# Reshaping a nanobody interface against a Bacteroidota dehydrogenase

An arginine stands out on one strand of this target, a positive charge at a site rich in phenylalanines. The protein is a dehydrogenase from Bacteroidota, possibly a single domain of it, and the binder is a nanobody.

Target sequence: MRTILYILLVCISTSTLTFAQESDKTLVEKTVTYYLDGGTNNDFETLKKAFHTNATMKFISKNGYKEVNALEFFKKVMKPGPKQNRKTKITSIDITGNAAQAKLEIEYETFAFIDYMNLLKVDGEWKVVSKIFYRQQKN

Starting nanobody: EVQLVESGGGLVQPGRSLTLSCAASGSTISGYAVGWYRQAPGKQRELVAAIEDDRIYYADSVKGRFTISRDNAKNSIYLQMNSLRPEDTALYYCARAEEDNSGFYYWGQGTQVTVSS

A model of the two together, with the target as the first chain:
């Protein structure tokens, strides 16, 4: 009388981890870092690596809406000189397929830029194709 | 092309005063952020004072001693430096923001201020 049965049912399925390409996030970070480091060091040739040739920059100036070719603009305004006293960070990156967005913060003594970068993967390389920004005064 | 030319630097004793001037040409300073920076040997260039719109900034090390001003009609920027100290010794640069507030500046060549006994 009386059998005590313990059935050990071990059904361990380890879910296959989805291998998101860490290389895409790392590559987007690298592209954006060319822009950030190029700007900090007054190095146009490094900054140029971040942008598609046809990339645009759009912003609200004191004279209203402006749209410029990004590389032409930066070539005009970037001058050799001492390393800029600024702090930079990438605050977010979103990637879907061959499209991405990065949000940046570039902080100076009295103001900061908030940048929104749109990127495409073009021939295996991530390039900024559009930048918009806001110049935020500090208190 | 925008050019900035600083003047008014020199050798002075501690406690004395100097007025730096910056003459701009090729474009107006009106409507742009303007400032004075300085660089001592072996140090990074630092912001001393700036005007943007109706806001004025001073570095803590100069607050109460230095006064920045601008004269848009003369296209000029000034720095009144009172109670000068040896640690104010530096090459002083005038700066104006690039046309679209890009975070990049036009710079002058600088004027030397030396404060020593």
């Amino acid at each position: 009388m009386r059998t005590i049965l313990y059935i050990l049912l071990v059904c361990i399925s380890t879910s296959t981890l989805t291998f998101a390409q860490e290389s895409d996030k790392t590559l987007v970070e690298k592209t954006v870092t060319y822009y950030l480091d190029g700007g900090t060091n007054n190095d146009f040739e490094t900054l140029k690596k971040a942008f598609h040739t046809n990339a645009t920059m759009k912003f609200i100036s004191k004279n209203g809406y402006k749209e410029v070719n990004a590389l032409e603009f930066f070539k005009k305004v970037m001058k050799p000189g001492p390393k800029q006293n600024r702090k930079t960070k990438i605050t977010s990156i979103d990637i879907t397929g061959n499209a991405a967005q990065a949000k940046l913060e570039i902080e100076y003594e009295t103001f900061a830029f908030i940048d929104y970068m749109n990127l495409l993967k073009v021939d295996g390389e991530w390039k900024v194709v559009s930048k918009i920004f806001y110049r935020q005064q500090k208190n | 092309e925008v050019q900035l030319v600083e003047s008014g630097g020199g050798l002075v004793q501690p406690g004395r005063s100097l007025t730096l001037s910056c003459a701009a040409s090729g474009s107006t300073i009106s409507g742009y952020a303007v400032g004075w920076y300085r660089q001592a040997p072996g140090k990074q260039r630092e912001l001393v004072a700036a005007i943007e719109d109706d806001r004025i900034y001073y570095a803590d090390s100069v607050k109460g001693r230095f006064t920045i001003s601008r004269d848009n009609a003369k296209n000029s920027i000034y720095l009144q430096m009172n109670s000068l100290r040896p640690e104010d010794t530096a090459l002083y640069y005038c700066a104006r923001a690039e046309e679209d507030n890009s975070g990049f500046y036009y710079w002058g060549q600088g004027t030397q201020v030396t404060v020593s006994s």

All structures here are computed, and the effect of each swap is inferred from those predictions rather than measured. Residues are numbered sequentially along each chain, not by an antibody scheme.

At the start, the nanobody's CDR2 loop pairs acidic side chains with target R135 and K62, while CDR3 lies against a hydrophobic stretch formed by target F73, F74, V77 and M78. Each design modifies the working design, the best so far, and its swaps are kept only if the prediction improves.

## 1. D53S, Y57N and F104V

Binder D53 forms a salt bridge with target K62, Y57 rests on target T110, and F104 covers target F74, V77 and M78. With all three shortened, the design underperforms in silico. The model cannot place it confidently, so the loss cannot be traced to any one contact.

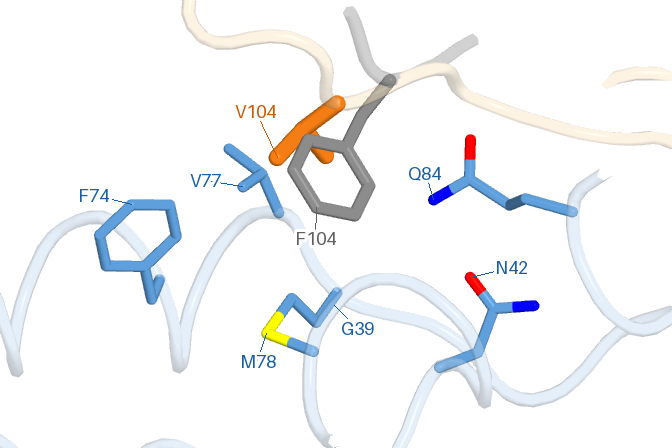
F104V is shown with the old side chain gray, the new one orange, and target residues including F74, V77 and M78 blue. Only one of the repeated predictions is pictured each time, with dashes for its possible hydrogen bonds; some don't hold up in repeat predictions, and the text doesn't count them.

## 2. E52W and R55N

In CDR2, E52 makes a salt bridge to target R135 and a hydrogen bond to target Q137, while R55 grazes target Q137 and K138. The predicted effect is negative, and no reliable pose emerges. Trading the arginine's acidic partner for a bulky neutral ring is a plausible cause.

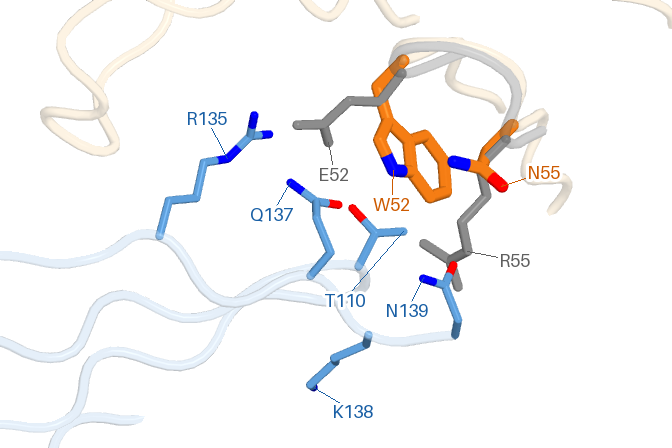
E52W and R55N appear near target R135, Q137 and K138.

## 3. G31A, Y57I and N101I

The backbone of binder G31 hydrogen-bonds to target K62, Y57 meets target T110, and N101 leans on target R135. The modelled interaction is essentially unchanged. A31 only brushes the lysine, I57 keeps the threonine contact, and I101 adds target F113. Small gains and losses may cancel.

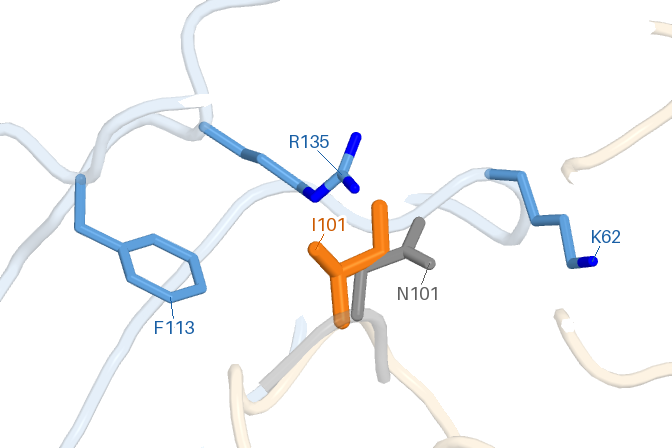
N101I is drawn with target K62, F113 and R135.

## 4. R55K, D100L and Y105F

Binder D100 lies against target F59, whereas R55 skims target Q137 and K138, and Y105 skims target F111. The design performs about the same in silico. L100 also reaches target F73, but K55 and F105 make no lasting contact, and binder G31 loses its hydrogen bond.

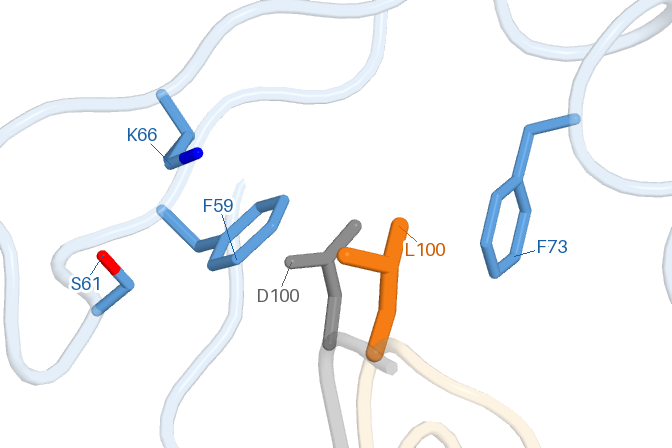
D100L is shown beside target F59 and F73.

## 5. R55S and N101V

These swaps replace the peripheral R55 of CDR2 and CDR3's N101, which touches target R135. The predicted effect is neutral. S55 stays at the fringe, and V101 settles against target F59 and F73. Valine suits those rings chemically, but this pairing brings no net benefit.

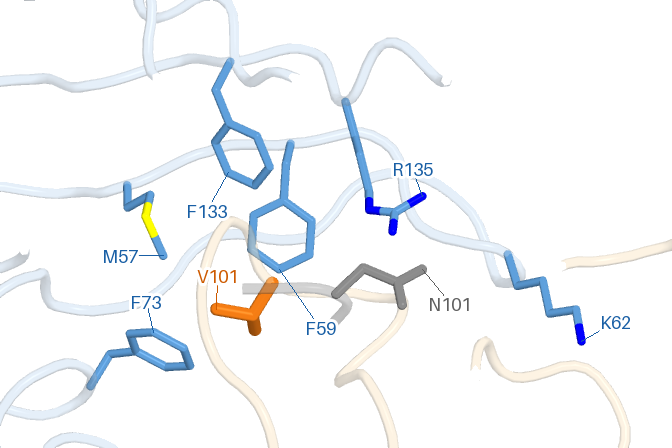
N101V appears among target F59, F73, F133 and R135.

## 6. D100E

Binder D100, next to target F59, grows by one carbon and keeps its charge. By the model, binding is about as likely as before. E100 extends to target F73, as leucine did, suggesting that simply reaching this ring from position 100 adds little.

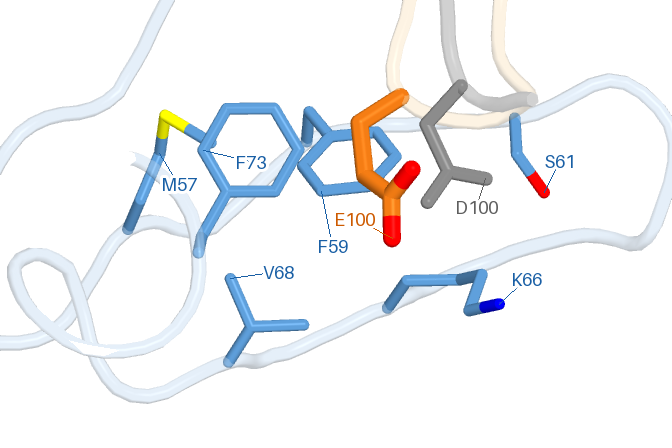
D100E is drawn near target F59, S61 and F73.

## 7. E52S, R55Q and F104K

Binder E52 pairs with target R135, R55 sits loosely by target Q137, and F104 presses into target F74, V77 and M78. The modelled interaction gets weaker, and the pose is uncertain. Losing a salt bridge and putting a charge against a hydrophobic patch could each be costly.

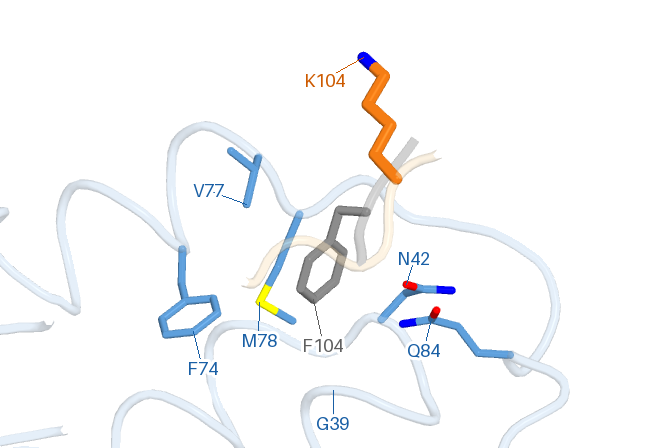
F104K is shown with target F74, V77 and M78.

## 8. E99D and N101V

Within CDR3, E99 forms a salt bridge with target K76, and N101 contacts target R135. This design outperforms the start in silico and becomes the working design.

D99 gives up the salt bridge, V101 nestles among target F59, F73 and F133, and binder D100 now meets target K62. Hydrophobic packing by valine may help, yet the same swap brought no gain alongside R55S in design 5. The shorter residue at 99 may let the loop settle differently, so the credit stays with the pair.

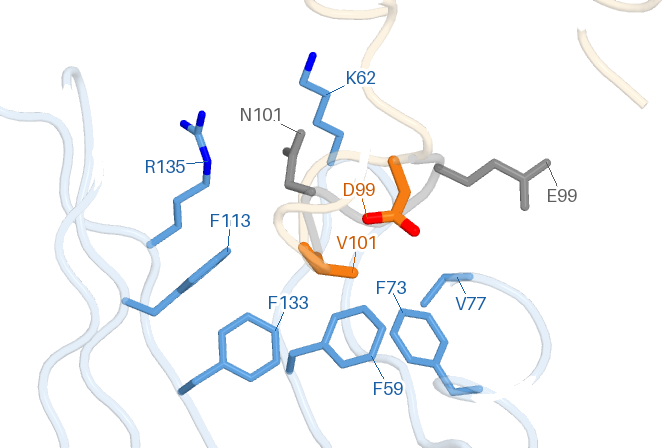
N101V and E99D appear with target F59, F73, V77 and F133.

## 9. E52N and D100A

Binder E52 holds the salt bridge to target R135, and D100 now touches target K62 and hydrogen-bonds to its backbone. With both acids removed, the nanobody is far less likely to bind, by the model, and has no dependable pose. All three designs that replace E52 have lost ground, which points to its salt bridge, although each carried other swaps.

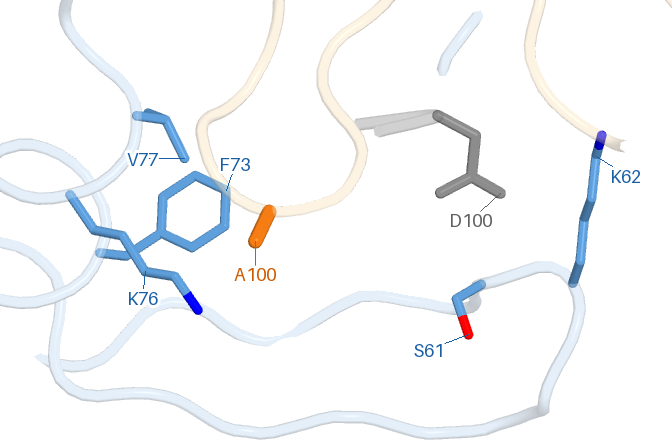
D100A, laid onto the earlier design's pose, is shown near target S61, K62 and F73.

## 10. S102T and G103R

Binder S102 rests on target F73 and V77, while G103 lightly touches target Q84, Y108, F111 and F113. The predicted effect is negative.

R103 lies against target Y108 and F111 and gains a backbone hydrogen bond to target Q84, but it brings a positive charge close to target R135. Repulsion may outweigh the new contacts. T102 also loses target V77, and binder D100 loses its hydrogen bond.

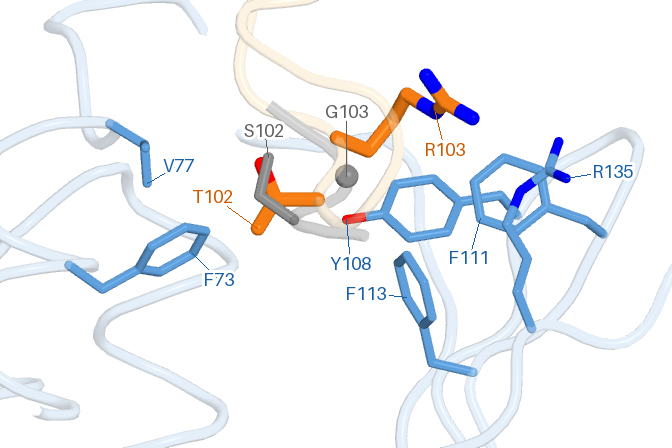
G103R and S102T are drawn with target F73, Y108, F111 and R135.

## 11. Y57F and F104L

Binder Y57 contacts target T110, and F104 spans target F74, V77 and M78. Both swaps are conservative. The result underperforms the working design in silico.

F57 adds contacts with target K138 and N139, but L104 falls short of target F74, and several other CDR3 contacts disappear. Leucine is hydrophobic, but it probably cannot fill the space that a broad ring occupies.

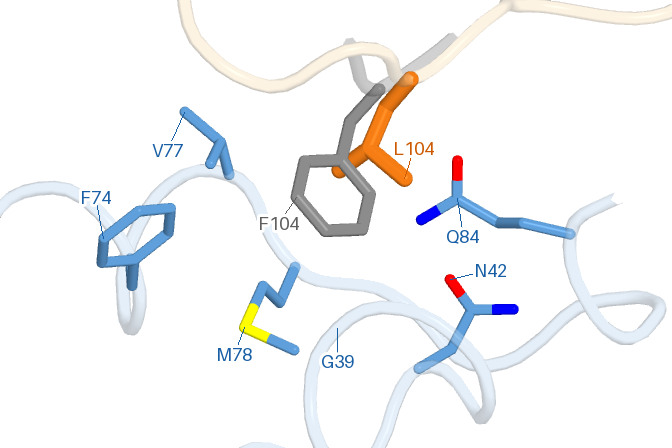
F104L is shown against target F74, V77 and M78.

## 12. E98V

In CDR3, E98 lies on target V77 and forms a salt bridge with target K79. The modelled interaction gets stronger, and this swap joins the working design.

V98 sits against both target residues, and framework L47 gains a backbone hydrogen bond to target E109. An exposed salt bridge often contributes little because water competes for both charges. A compact hydrophobic group seems better matched to the target's valine and the carbon chain of its lysine.

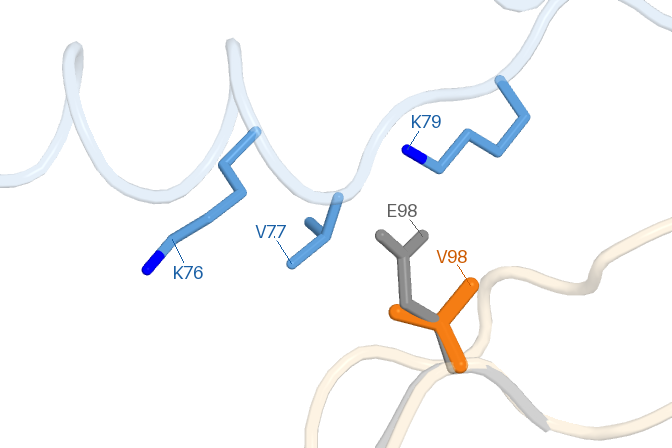
E98V appears beside target K76, V77 and K79.

## 13. F104M and Y106E

Binder F104 contacts target G39, F74, V77 and M78, and Y106 lies along target K79. By the model, this variant is less likely to bind.

M104 retains only target M78. E106 forms a salt bridge with target K79, while binder V98 loses its contact with that lysine. The new charge pair apparently cannot repay the lost packing.

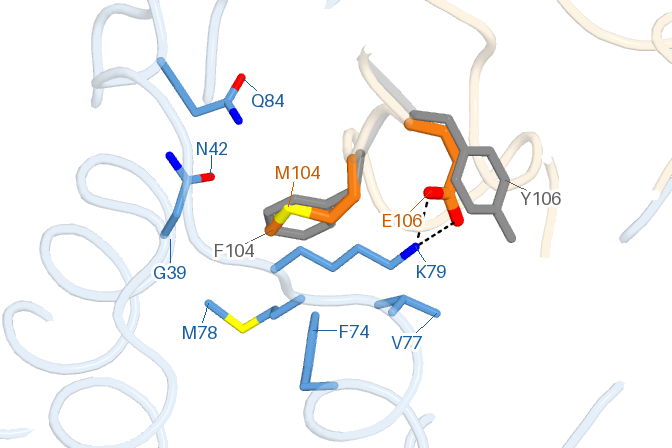
F104M and Y106E are drawn with target F74, V77, M78 and K79.

## 14. V101H

Binder V101 touches target F59, S61 and F133. Histidine leaves the prediction about level, so valine stays. H101 contacts target F59, F73 and F133, suggesting that this aromatic cluster accepts more than one shape of side chain.

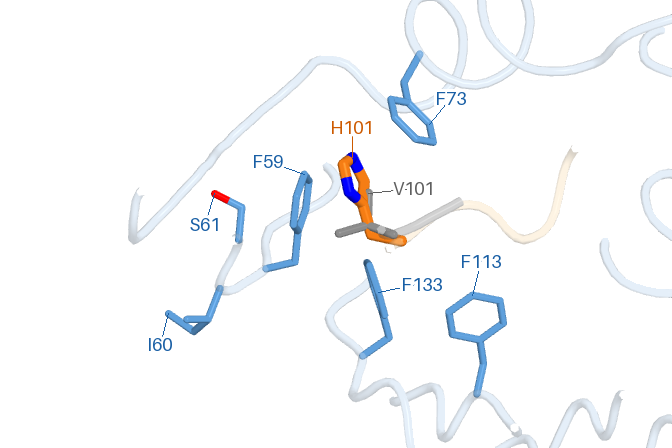
V101H is shown among target F59, F73 and F133.

## 15. D100T and G103Y

Binder D100 hydrogen-bonds to the backbone of target K62, and G103 hovers by target Y108, F111 and F113. The modelled interaction holds steady.

Y103 engages all three rings and target R135, and its backbone bonds to target Q84. Meanwhile, T100 has no stable partner and binder S102 loses target V77. A gain at one position may be masking losses at others.

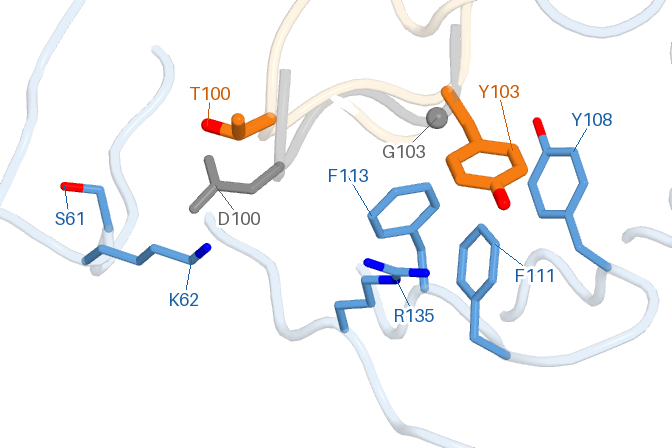
G103Y and D100T appear with target K62, Y108, F111, F113 and R135.

## 16. V98R, D100E and V101F

Binder V98 rests on target V77 and K79, D100 on target K62, and V101 on target F59, S61 and F133. Enlarging all three has a negative predicted effect.

R98 and F101 keep those contacts and add others, while E100 makes only glancing ones. Nearby, binder F104 loses target F74 and V77. The added bulk may lift that ring from its seat, a reminder to check unchanged residues too.

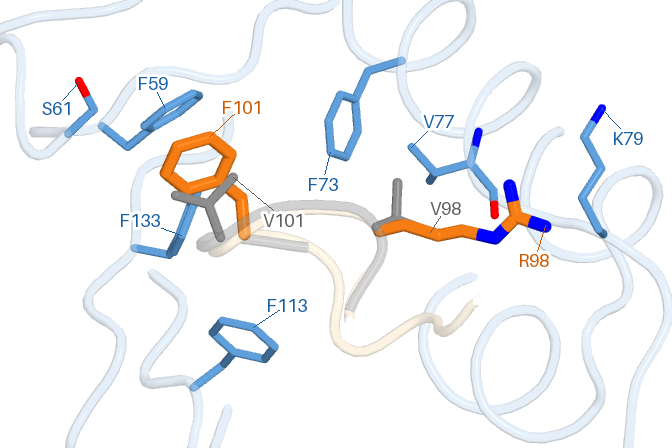
V101F and V98R are drawn near target F59, F73, V77 and K79.

## 17. V98G

This swap removes the binder side chain that lies on target V77 and K79. The modelled interaction gets much weaker.

G98 makes no sustained contact, the pose shifts, and binder S102 and Y106 lose their hold on target V77 and K79, respectively. Glycine offers no side chain and adds flexibility, so valine probably both fills this spot and steadies the loop.

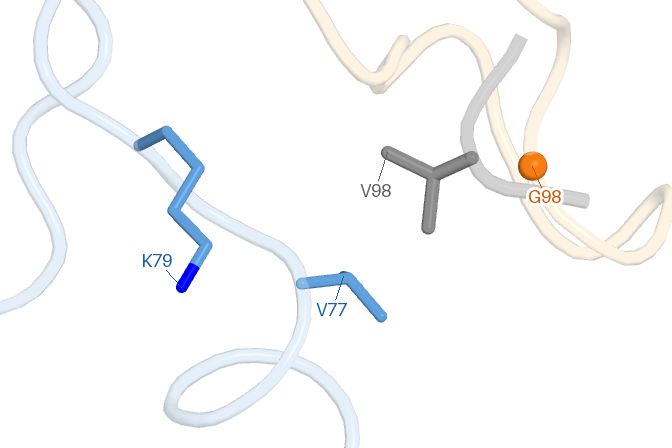
V98G is shown next to target V77 and K79.

## 18. D100Y, G103P and Y105V

Binder D100 bonds to the backbone of target K62, G103 skims target Y108, F111 and F113, and Y105 grazes target K79 and F111. The variant outperforms the working design in silico, and all three swaps are kept.

Y100 lies against target K62, P103 fits against the three aromatic rings, and V105 remains peripheral. Binder V101 gains a backbone hydrogen bond to target R135 and framework Q44 meets target N85, though binder L47 loses its hydrogen bond. Proline may supply packing while stiffening the loop, but its share cannot be separated from the other swaps.

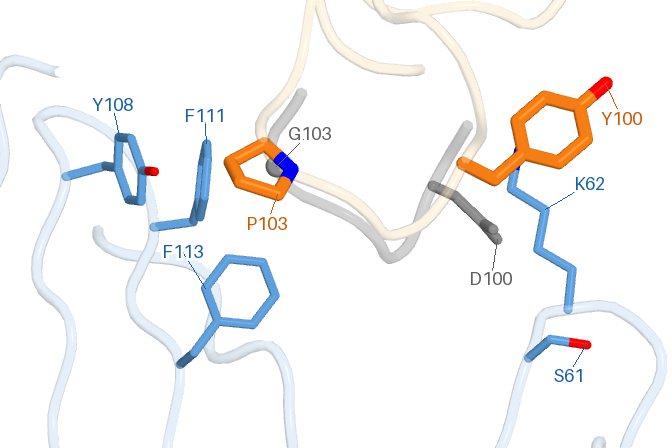
G103P and D100Y appear with target K62, Y108, F111 and F113.

## What the target wants

Design 18 is the best overall and is far more likely to bind than the start, by the model. It carries E98V, E99D, D100Y, N101V, G103P and Y105V, all in CDR3.

Final nanobody: EVQLVESGGGLVQPGRSLTLSCAASGSTISGYAVGWYRQAPGKQRELVAAIEDDRIYYADSVKGRFTISRDNAKNSIYLQMNSLRPEDTALYYCARAVDYVSPFVYWGQGTQVTVSS

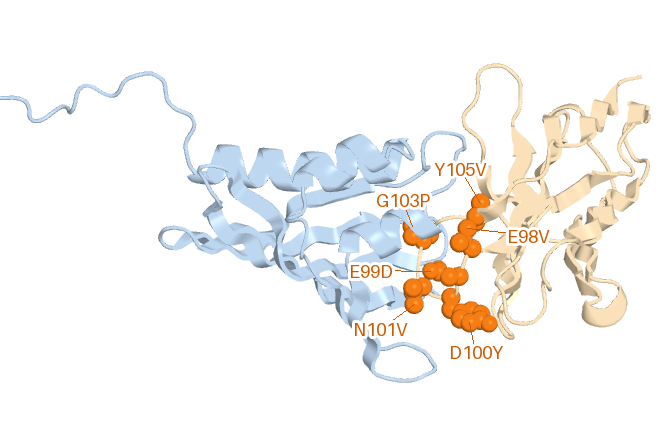
The whole final complex shows the target in pale blue and the binder in pale orange, with side chains that differ from the start as orange spheres.

The predictions favor a largely hydrophobic CDR3 supported by two acids in CDR2, with E52 facing target R135 and D53 facing target K62. Framework residues extend the surface, with R45 and W107 on target P82 and L47 on target E109.

The clearest preference, supported by single swaps, is for valine at binder position 98, against target V77 and K79. Combined swaps suggest keeping phenylalanine at 104 for target F74, V77 and M78, and placing an uncharged ring such as proline at 103, against target Y108, F111 and F113. Binder position 101 accepts valine or histidine beside target F59, and position 100 tolerates several side chains.

The predictions argue against glycine at binder position 98 and, less directly, against replacing E52 or F104, bringing a positive charge near target R135, or enlarging positions 98, 100 and 101 together. Around target V77 and K79, they favor close hydrophobic packing over an extra salt bridge.